A binder for this site on a RelE family toxin from Roseobacteraceae has to satisfy several kinds of chemistry at once. The surface combines an exposed stretch of strand, whose backbone offers hydrogen bonds, with helices that display nonpolar side chains beside charged ones. The problem is to cover the nonpolar groups without leaving the polar ones short of partners.

Target sequence: MKFEILFRSAAMKQFQALSKTDQRLVAAKIDKLGEDASPAGSKKLKGHDSLWRIRSGSLRVVYLQPDSEGRIFILKIGNRGRIYRNL

Starting nanobody sequence: QVQLVESGGGLVRTGGSLRLSCAASGSTLGPFTTKWYRQAPGLQREWIATIGLSGSTKYASSVEGRFTGSRENEETVYLYLNNLEPEDTAVYYCEVFSYRSGRRYWGQGTQVTVSS

Backbone model:
């Protein structure tokens, strides 16, 4: 694994609130971030220095590109309608 | 507070199989990944497998095709050792990285001894 993944507290709560099926599908996408911080289908969020998102069905995972120590922080997980608020 | 317990080691003949387990005790770790390492006497600890959050796996070339990792649940991960050879004799360790705490946890290790 090239990068370490860390969940911020909001993302942890949001992940744990997902159905087991959605948790598994989102986890597969997050596992791929550990190997490639800009996988196919990822997108940089305009107006933010290092914020990106990946999709899992209707869900989005908002994360930071790796810091100088190779860590990727998962900030939010949720549906597109509200996920970009308070970034 | 969180303790990892590896188990399932033992003495087996060449060509034999074992199932190692890595179980967290004490509390829910939250989402985590697991790496397996081994250390033979006098050698450095060698990475052999990674089991991701989804259950996805990667292996060192020395064990690929013979060892299989799987995720049982949020607290338990297995490593199946097949077609064992004397060179696989080592203490096997699991390392857990908790996405909840941001900390790494190690077990005490479990001995695997492969005889001819």
């Amino acid at each position: 694994m090239k990068f370490e993944i860390l969940f911020r507290s909001a993302a942890m709560k949001q992940f744990q609130a997902l159905s087991k099926t959605d948790q598994r599908l989102v986890a597969a996408k997050i596992d791929k971030l550990g190997e490639d911080a800009s996988p196919a289908g990822s997108k940089k969020l305009k107006g933010h220095d290092s914020l990106w998102r990946i999709r899992s069905g209707s869900l989005r995972v908002v994360y930071l590109q790796p810091d100088s120590e190779g860590r990727i922080f998962i900030l939010k997980i949720g549906n597109r309608g509200r996920i970009y608020r308070n970034l | 507070q969180v303790q990892l317990v590896e188990s399932g080691g033992g003495l087996v003949r060449t060509g034999g199989s074992l199932r190692l387990s890595c179980a967290a005790s004490g509390s829910t770790l939250g989402p985590f990944t697991t790496k397996w390492y081994r250390q033979a006497p006098g050698l450095q600890r060698e990475w052999i497998a990674t089991i991701g959050l989804s259950g996805s796996t990667k292996y060192a070339s020395s064990v690929e095709g013979r060892f299989t990792g799987s995720r049982e649940n949020e607290e338990t991960v297995y490593l199946y050792l097949n077609n064992l050879e004397p060179e696989d004799t080592a203490v096997y360790y699991c390392e857990v990285f908790s996405y909840r705490s941001g900390r790494r946890y190690w077990g005490q290790g479990t001995q695997v001894t492969v005889s001819s």

Residues are numbered sequentially along each chain, without an antibody numbering scheme. All structures and binding effects described here come from computation rather than measurement.

In the starting design, the binder's P31 in CDR1 rests against target M12 and F15. In CDR2, L53 and S54 lie against target A27, S54 also reaches A28, and both join S56 in hydrogen bonding to target D31. In CDR3, F97 covers target E4 and L6, Y99 covers I5 and F7, and R100 touches M12. Salt bridges link binder K58, E74 and R104 to target E35, K20 and E4, respectively. Every edit below is made in the binder.

Given F97R, in CDR3, the variant is expected to bind the target far better than the starting design. The phenylalanine lies against target E4 and L6. Arginine gives up L6, stays against E4 and adds a hydrogen bond to the backbone of I5. A long, positively charged hydrogen bond donor probably suits this acidic stretch of strand better than a nonpolar ring does. F97R is carried forward.

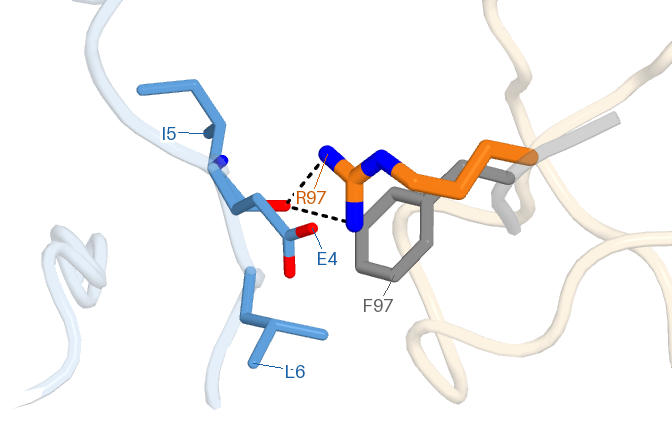
F97R beside target E4, I5 and L6, with the old side chain in gray, the new one in orange and target residues in blue. The close-ups each come from a single predicted structure, whose polar contacts are dashed; the text follows the consensus of the predictions, so the two can differ.

Carrying L53I, the binder is predicted to attach less firmly than the best design so far. In that design, this CDR2 leucine touches target F15 and A27, and its backbone hydrogen bonds to D31. Isoleucine retains only the contact with A27. The two side chains have the same composition, so the likely cause is shape: isoleucine branches closer to the backbone. L53 stays.

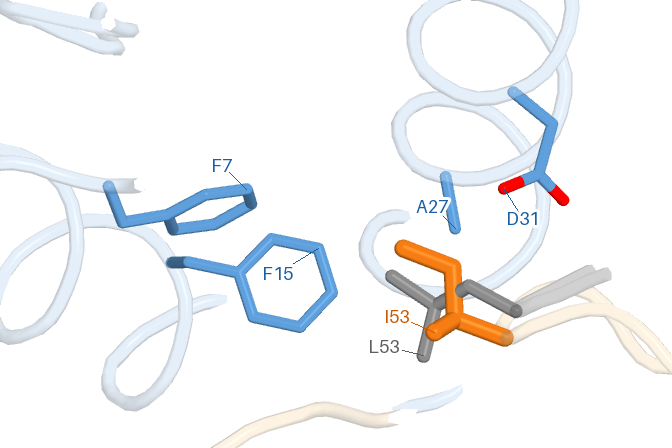
L53I with target F7, F15, A27 and D31.

As a result of Y99F, predicted affinity decreases. The CDR3 tyrosine lies against target I5 and F7, pairs its backbone with that of F7 and, in this model, hydrogen bonds to D31. Phenylalanine preserves the interactions with F7 but loses I5 and D31. Since only a hydroxyl has been removed, that group appears to help, perhaps by seating the ring as well as by bonding. Y99 is retained.

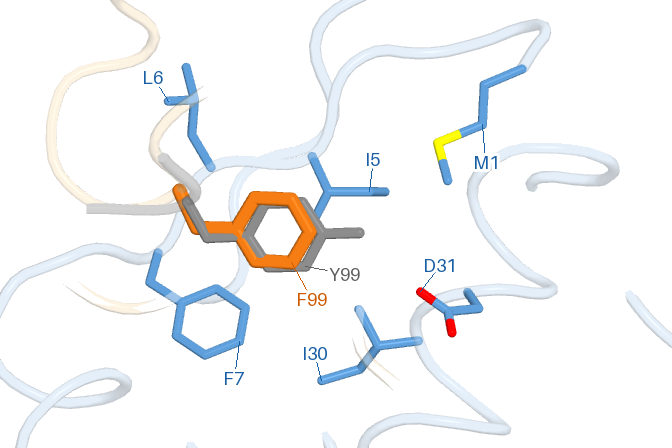
Y99F with target I5, F7 and D31 among the surrounding residues.

The computed effect of S54D on binding is a large reduction. The CDR2 serine sits against target A27 and A28 and hydrogen bonds to D31 through both backbone and side chain. With aspartate, the complex cannot be modelled reliably, so its contacts are unknown. A plausible explanation is that a hydroxyl that can donate to D31 has become a carboxylate that repels it. The edit is dropped.

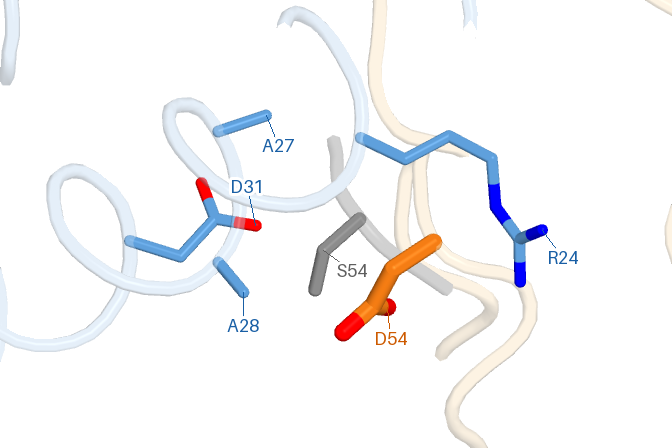
S54D with target R24, A27, A28 and D31.

Our model estimates that P31M boosts binding. Proline at this CDR1 position touches target M12 and F15, and methionine keeps both while extending to F7. Elsewhere, binder L53 gains contact with target F7, and binder K58 settles against E35. A longer, flexible nonpolar side chain seems to fit this hydrophobic patch more fully. P31M joins F97R in the best design so far.

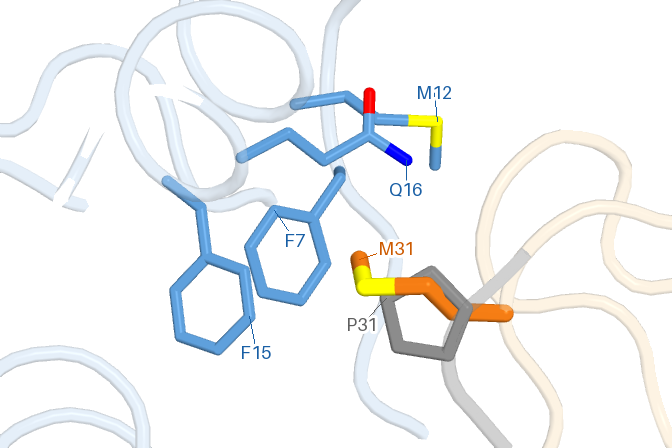
P31M with target F7, M12, F15 and Q16.

The Y99I form of the binder is predicted to grip the target much less tightly. Isoleucine maintains the tyrosine's packing and backbone pairing with target F7, but trades I5 for M12. Binder M31 also loses F7, and binder R97 loses its hydrogen bond to I5. The shorter, branched side chain may therefore unsettle its neighbors along with its own footing on the strand. Tyrosine stays.

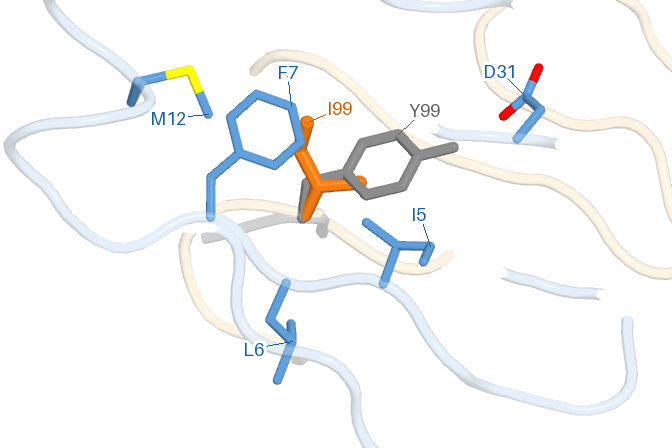
Y99I with target I5, F7 and M12 among the nearby residues.

Given L53W, the variant is expected to fall far short of the best design so far. Leucine now nestles among target F7, F15, A27 and I30. Tryptophan loses all of this packing and keeps only the backbone hydrogen bond to D31. New contacts from binder T50 to target M1 and from binder Y99 to target D31 do not compensate. The indole is probably too large for the space, and the edit is discarded.

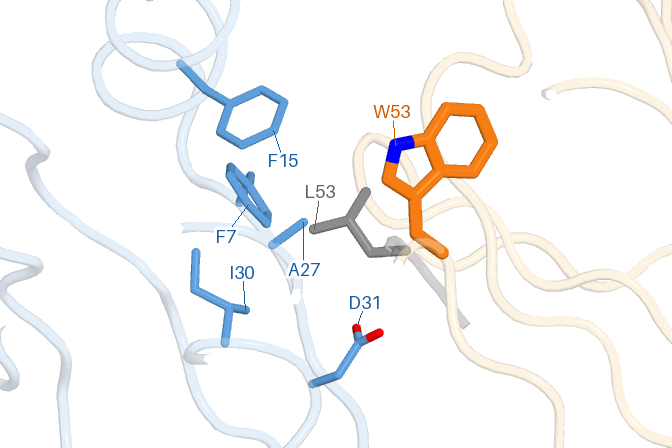
L53W with target F7, F15, A27, I30 and D31.

Carrying R97F, which restores the original residue, the binder is predicted to attach much less firmly. In the best design so far, the arginine lies along target E4, forms a salt bridge with it and hydrogen bonds to the I5 backbone. Phenylalanine can make neither polar interaction and here finds no lasting contact with the target. The advantage of arginine thus persists in a binder that has M31, and R97 is kept.

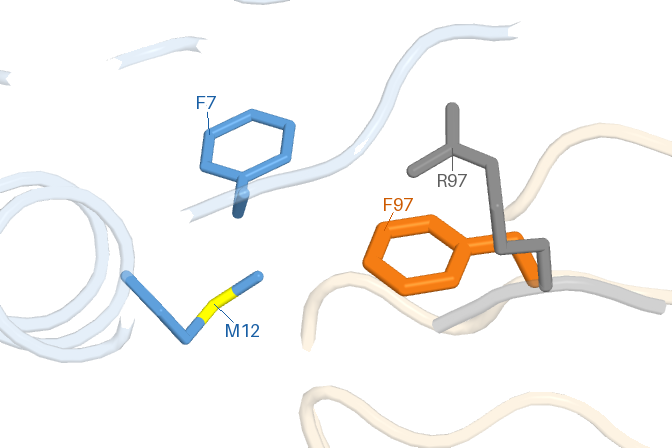
R97F with target F7 and M12, the old binder being superimposed on the new pose.

As a result of R97Y, computed affinity drops sharply. Tyrosine lies against target E4 and I5 and, like arginine, hydrogen bonds to the I5 backbone, but it cannot form the salt bridge. Binder L53 also loses target F15, and binder K58 no longer rests against E35. The hydrogen bond alone is evidently insufficient, which suggests that arginine's charge or flexibility matters too. R97 again stays.

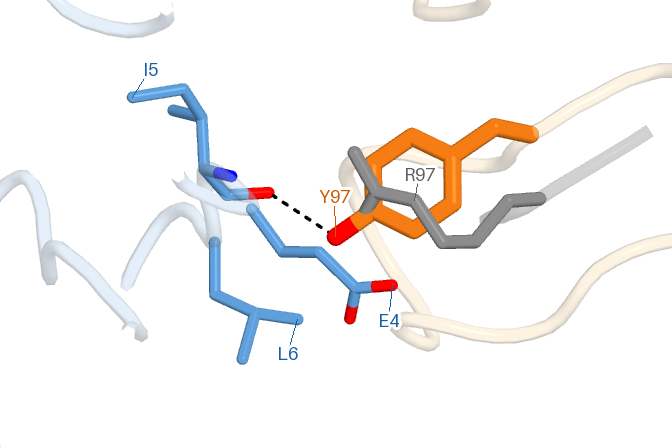
R97Y with target E4, I5 and L6.

The predicted effect of Y99H on binding, judged against the best design so far, is a reduction. Histidine reproduces the tyrosine's packing on target I5 and F7 and its backbone pairing with F7, and it adds a hydrogen bond to the I5 backbone. However, binder R97 loses its own bond to I5, and binder L53 loses target F15. The new bond may simply displace an existing one, so that nothing offsets the smaller ring. The edit is not kept.

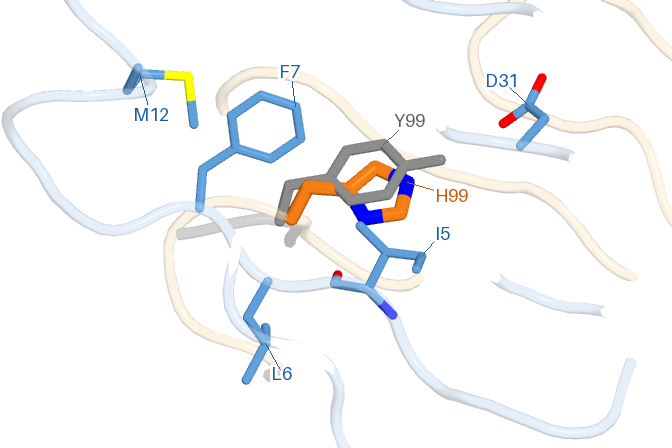
Y99H with target I5, L6 and F7 among the surrounding residues.

Our model estimates that L53F diminishes binding. Phenylalanine retains the backbone hydrogen bond to target D31 but none of leucine's packing on F7, F15, A27 and I30. Binder Y99 gains a hydrogen bond to D31, without making up the difference. As with tryptophan, a rigid ring seems unable to occupy the space that leucine fills, however hydrophobic it is. Leucine remains.

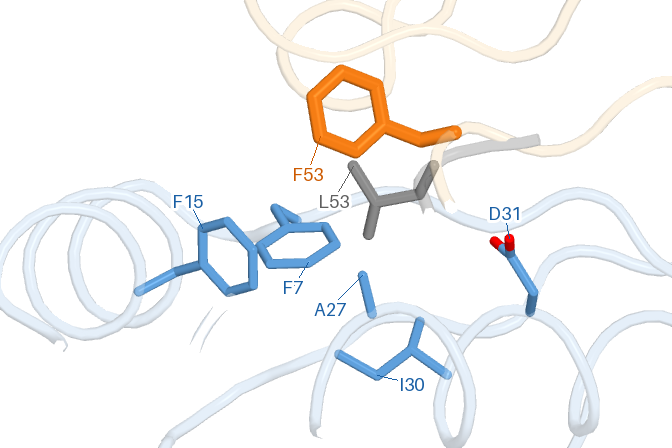
L53F with target F7, F15, A27, I30 and D31.

The L53Y form of the binder is expected to grip the target far less tightly. Tyrosine holds on to target F15 and A27 and the backbone bond to D31, but loses F7 and I30. Binder Y99 gains a bond to D31, while binder R97 loses its bond to I5. Tyrosine preserves more packing than phenylalanine yet fares worse, so packing alone does not explain the ranking. A hydroxyl in nonpolar surroundings may add to the cost of the poor fit. L53 is retained.

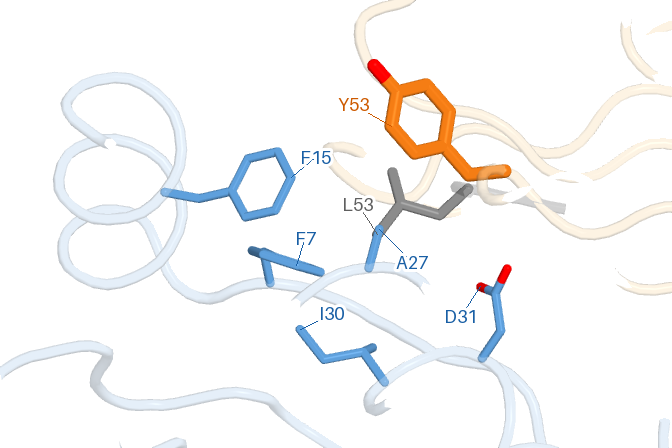
L53Y with target F7, F15, A27, I30 and D31.

Given S56N, the variant is expected to bind less well than the best design so far. The CDR2 serine hydrogen bonds to target D31, whereas asparagine only grazes it, and binder K58 loses its packing against target E35. Asparagine can also donate hydrogen bonds, but its longer side chain probably puts the donor in the wrong place. S56 stays.

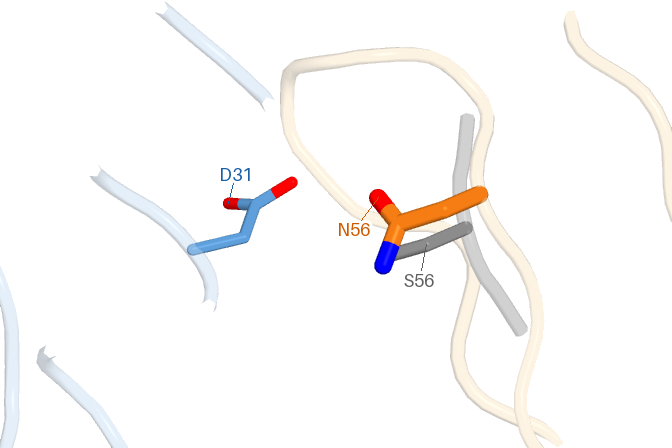
S56N with target D31.

Carrying M31S, the binder is predicted to attach far less firmly. Methionine covers target F7, M12 and F15, while serine makes only glancing contact with M12 and Q16. Binder R97 also loses its hydrogen bond to target I5. Taken with the earlier proline result, this suggests that the position rewards nonpolar surface with enough reach to cover the patch. M31 is kept.

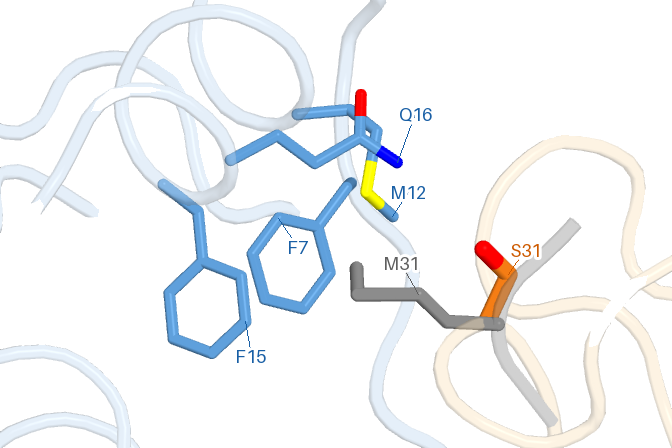
M31S with target F7, M12, F15 and Q16.

As a result of G52D, modelled affinity decreases. The CDR2 glycine scarcely meets target D31, but aspartate presses against it, bringing like charges together. Binder S56 loses its hydrogen bond to D31, and binder K58 loses its packing against target E35. As at position 54, repulsion is the likely cause, although crowding from the added side chain could contribute. Glycine stays.

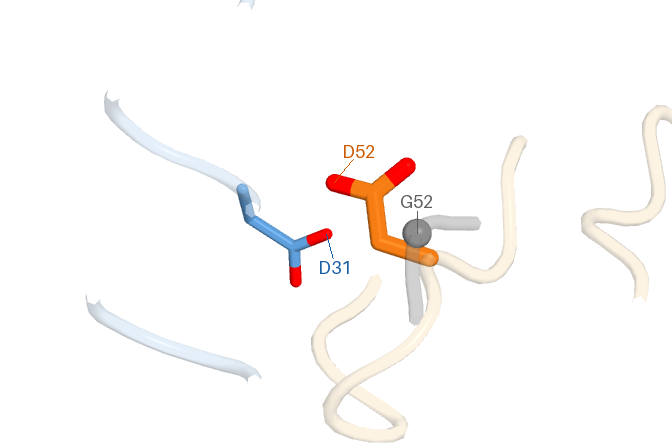
G52D with target D31.

The computed effect of R100Q on binding is an improvement. Arginine and glutamine at this CDR3 position both rest against target M12, and the only change elsewhere is that binder M31 loses contact with target F7. The contacts do not account for the gain. One possibility is that a neutral side chain is easier to place beside nonpolar M12 than a charge with no salt bridge to the target. R100Q is carried forward with F97R and P31M.

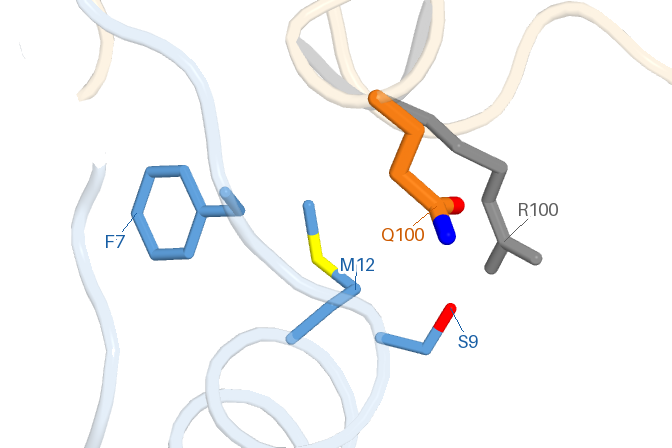
R100Q with target F7, S9 and M12.

Our model estimates that Y99L diminishes binding. Leucine matches the tyrosine's packing on target I5 and F7 and its backbone pairing with F7. Binder M31 regains F7, but binder L53 loses target F15 and I30. The cost may therefore be indirect, with the full tyrosine side chain helping to hold CDR2 against the helix. The edit is dropped.

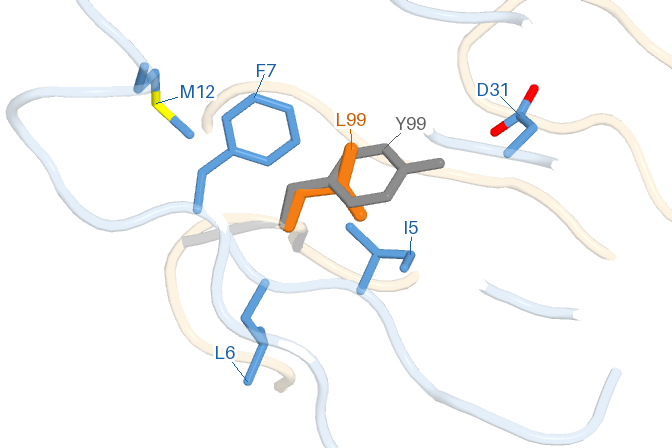
Y99L with target I5, F7 and D31 among the nearby residues.

The best design overall is P31M+F97R+R100Q. It is predicted to bind far better than the starting nanobody, and its interface is modelled with confidence.

Final sequence: QVQLVESGGGLVRTGGSLRLSCAASGSTLGMFTTKWYRQAPGLQREWIATIGLSGSTKYASSVEGRFTGSRENEETVYLYLNNLEPEDTAVYYCEVRSYQSGRRYWGQGTQVTVSS

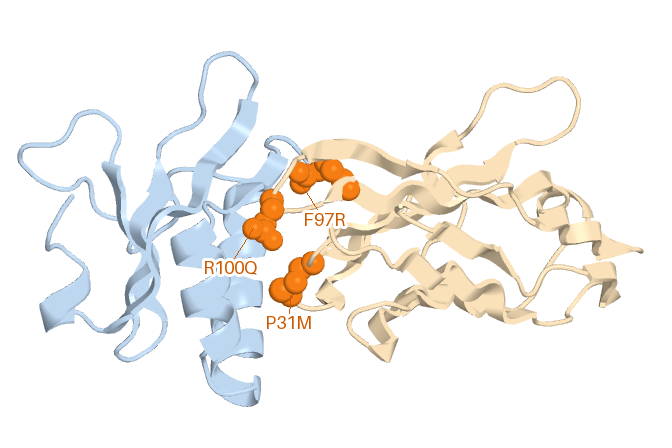
The whole final complex, with the target in pale blue, the binder in pale orange and the side chains changed from the start as orange spheres.

Along the target's strand, the predictions favor arginine at binder position 97, where it can meet E4 and hydrogen bond to the I5 backbone, with R104 supplying a salt bridge to E4. Aromatic residues at 97 do much worse. Position 99 favors tyrosine, lying over target I5 and F7 and pairing backbones with F7. Phenylalanine, histidine, leucine and especially isoleucine all fall short there.

On the nonpolar patch, the predictions favor methionine at binder position 31, against target M12 and F15, over proline or serine. They favor leucine at 53, among target F7, F15, A27 and I30, where both isoleucine and aromatic rings are best avoided. Beside target M12, neutral glutamine is preferred to arginine at binder position 100.

Around target D31, the favored binder has glycine at 52 and small hydroxyl donors, the serines at 54 and 56, with K58 pairing with target E35 nearby. The predictions argue against a longer amide at 56 and against placing a negative charge next to D31.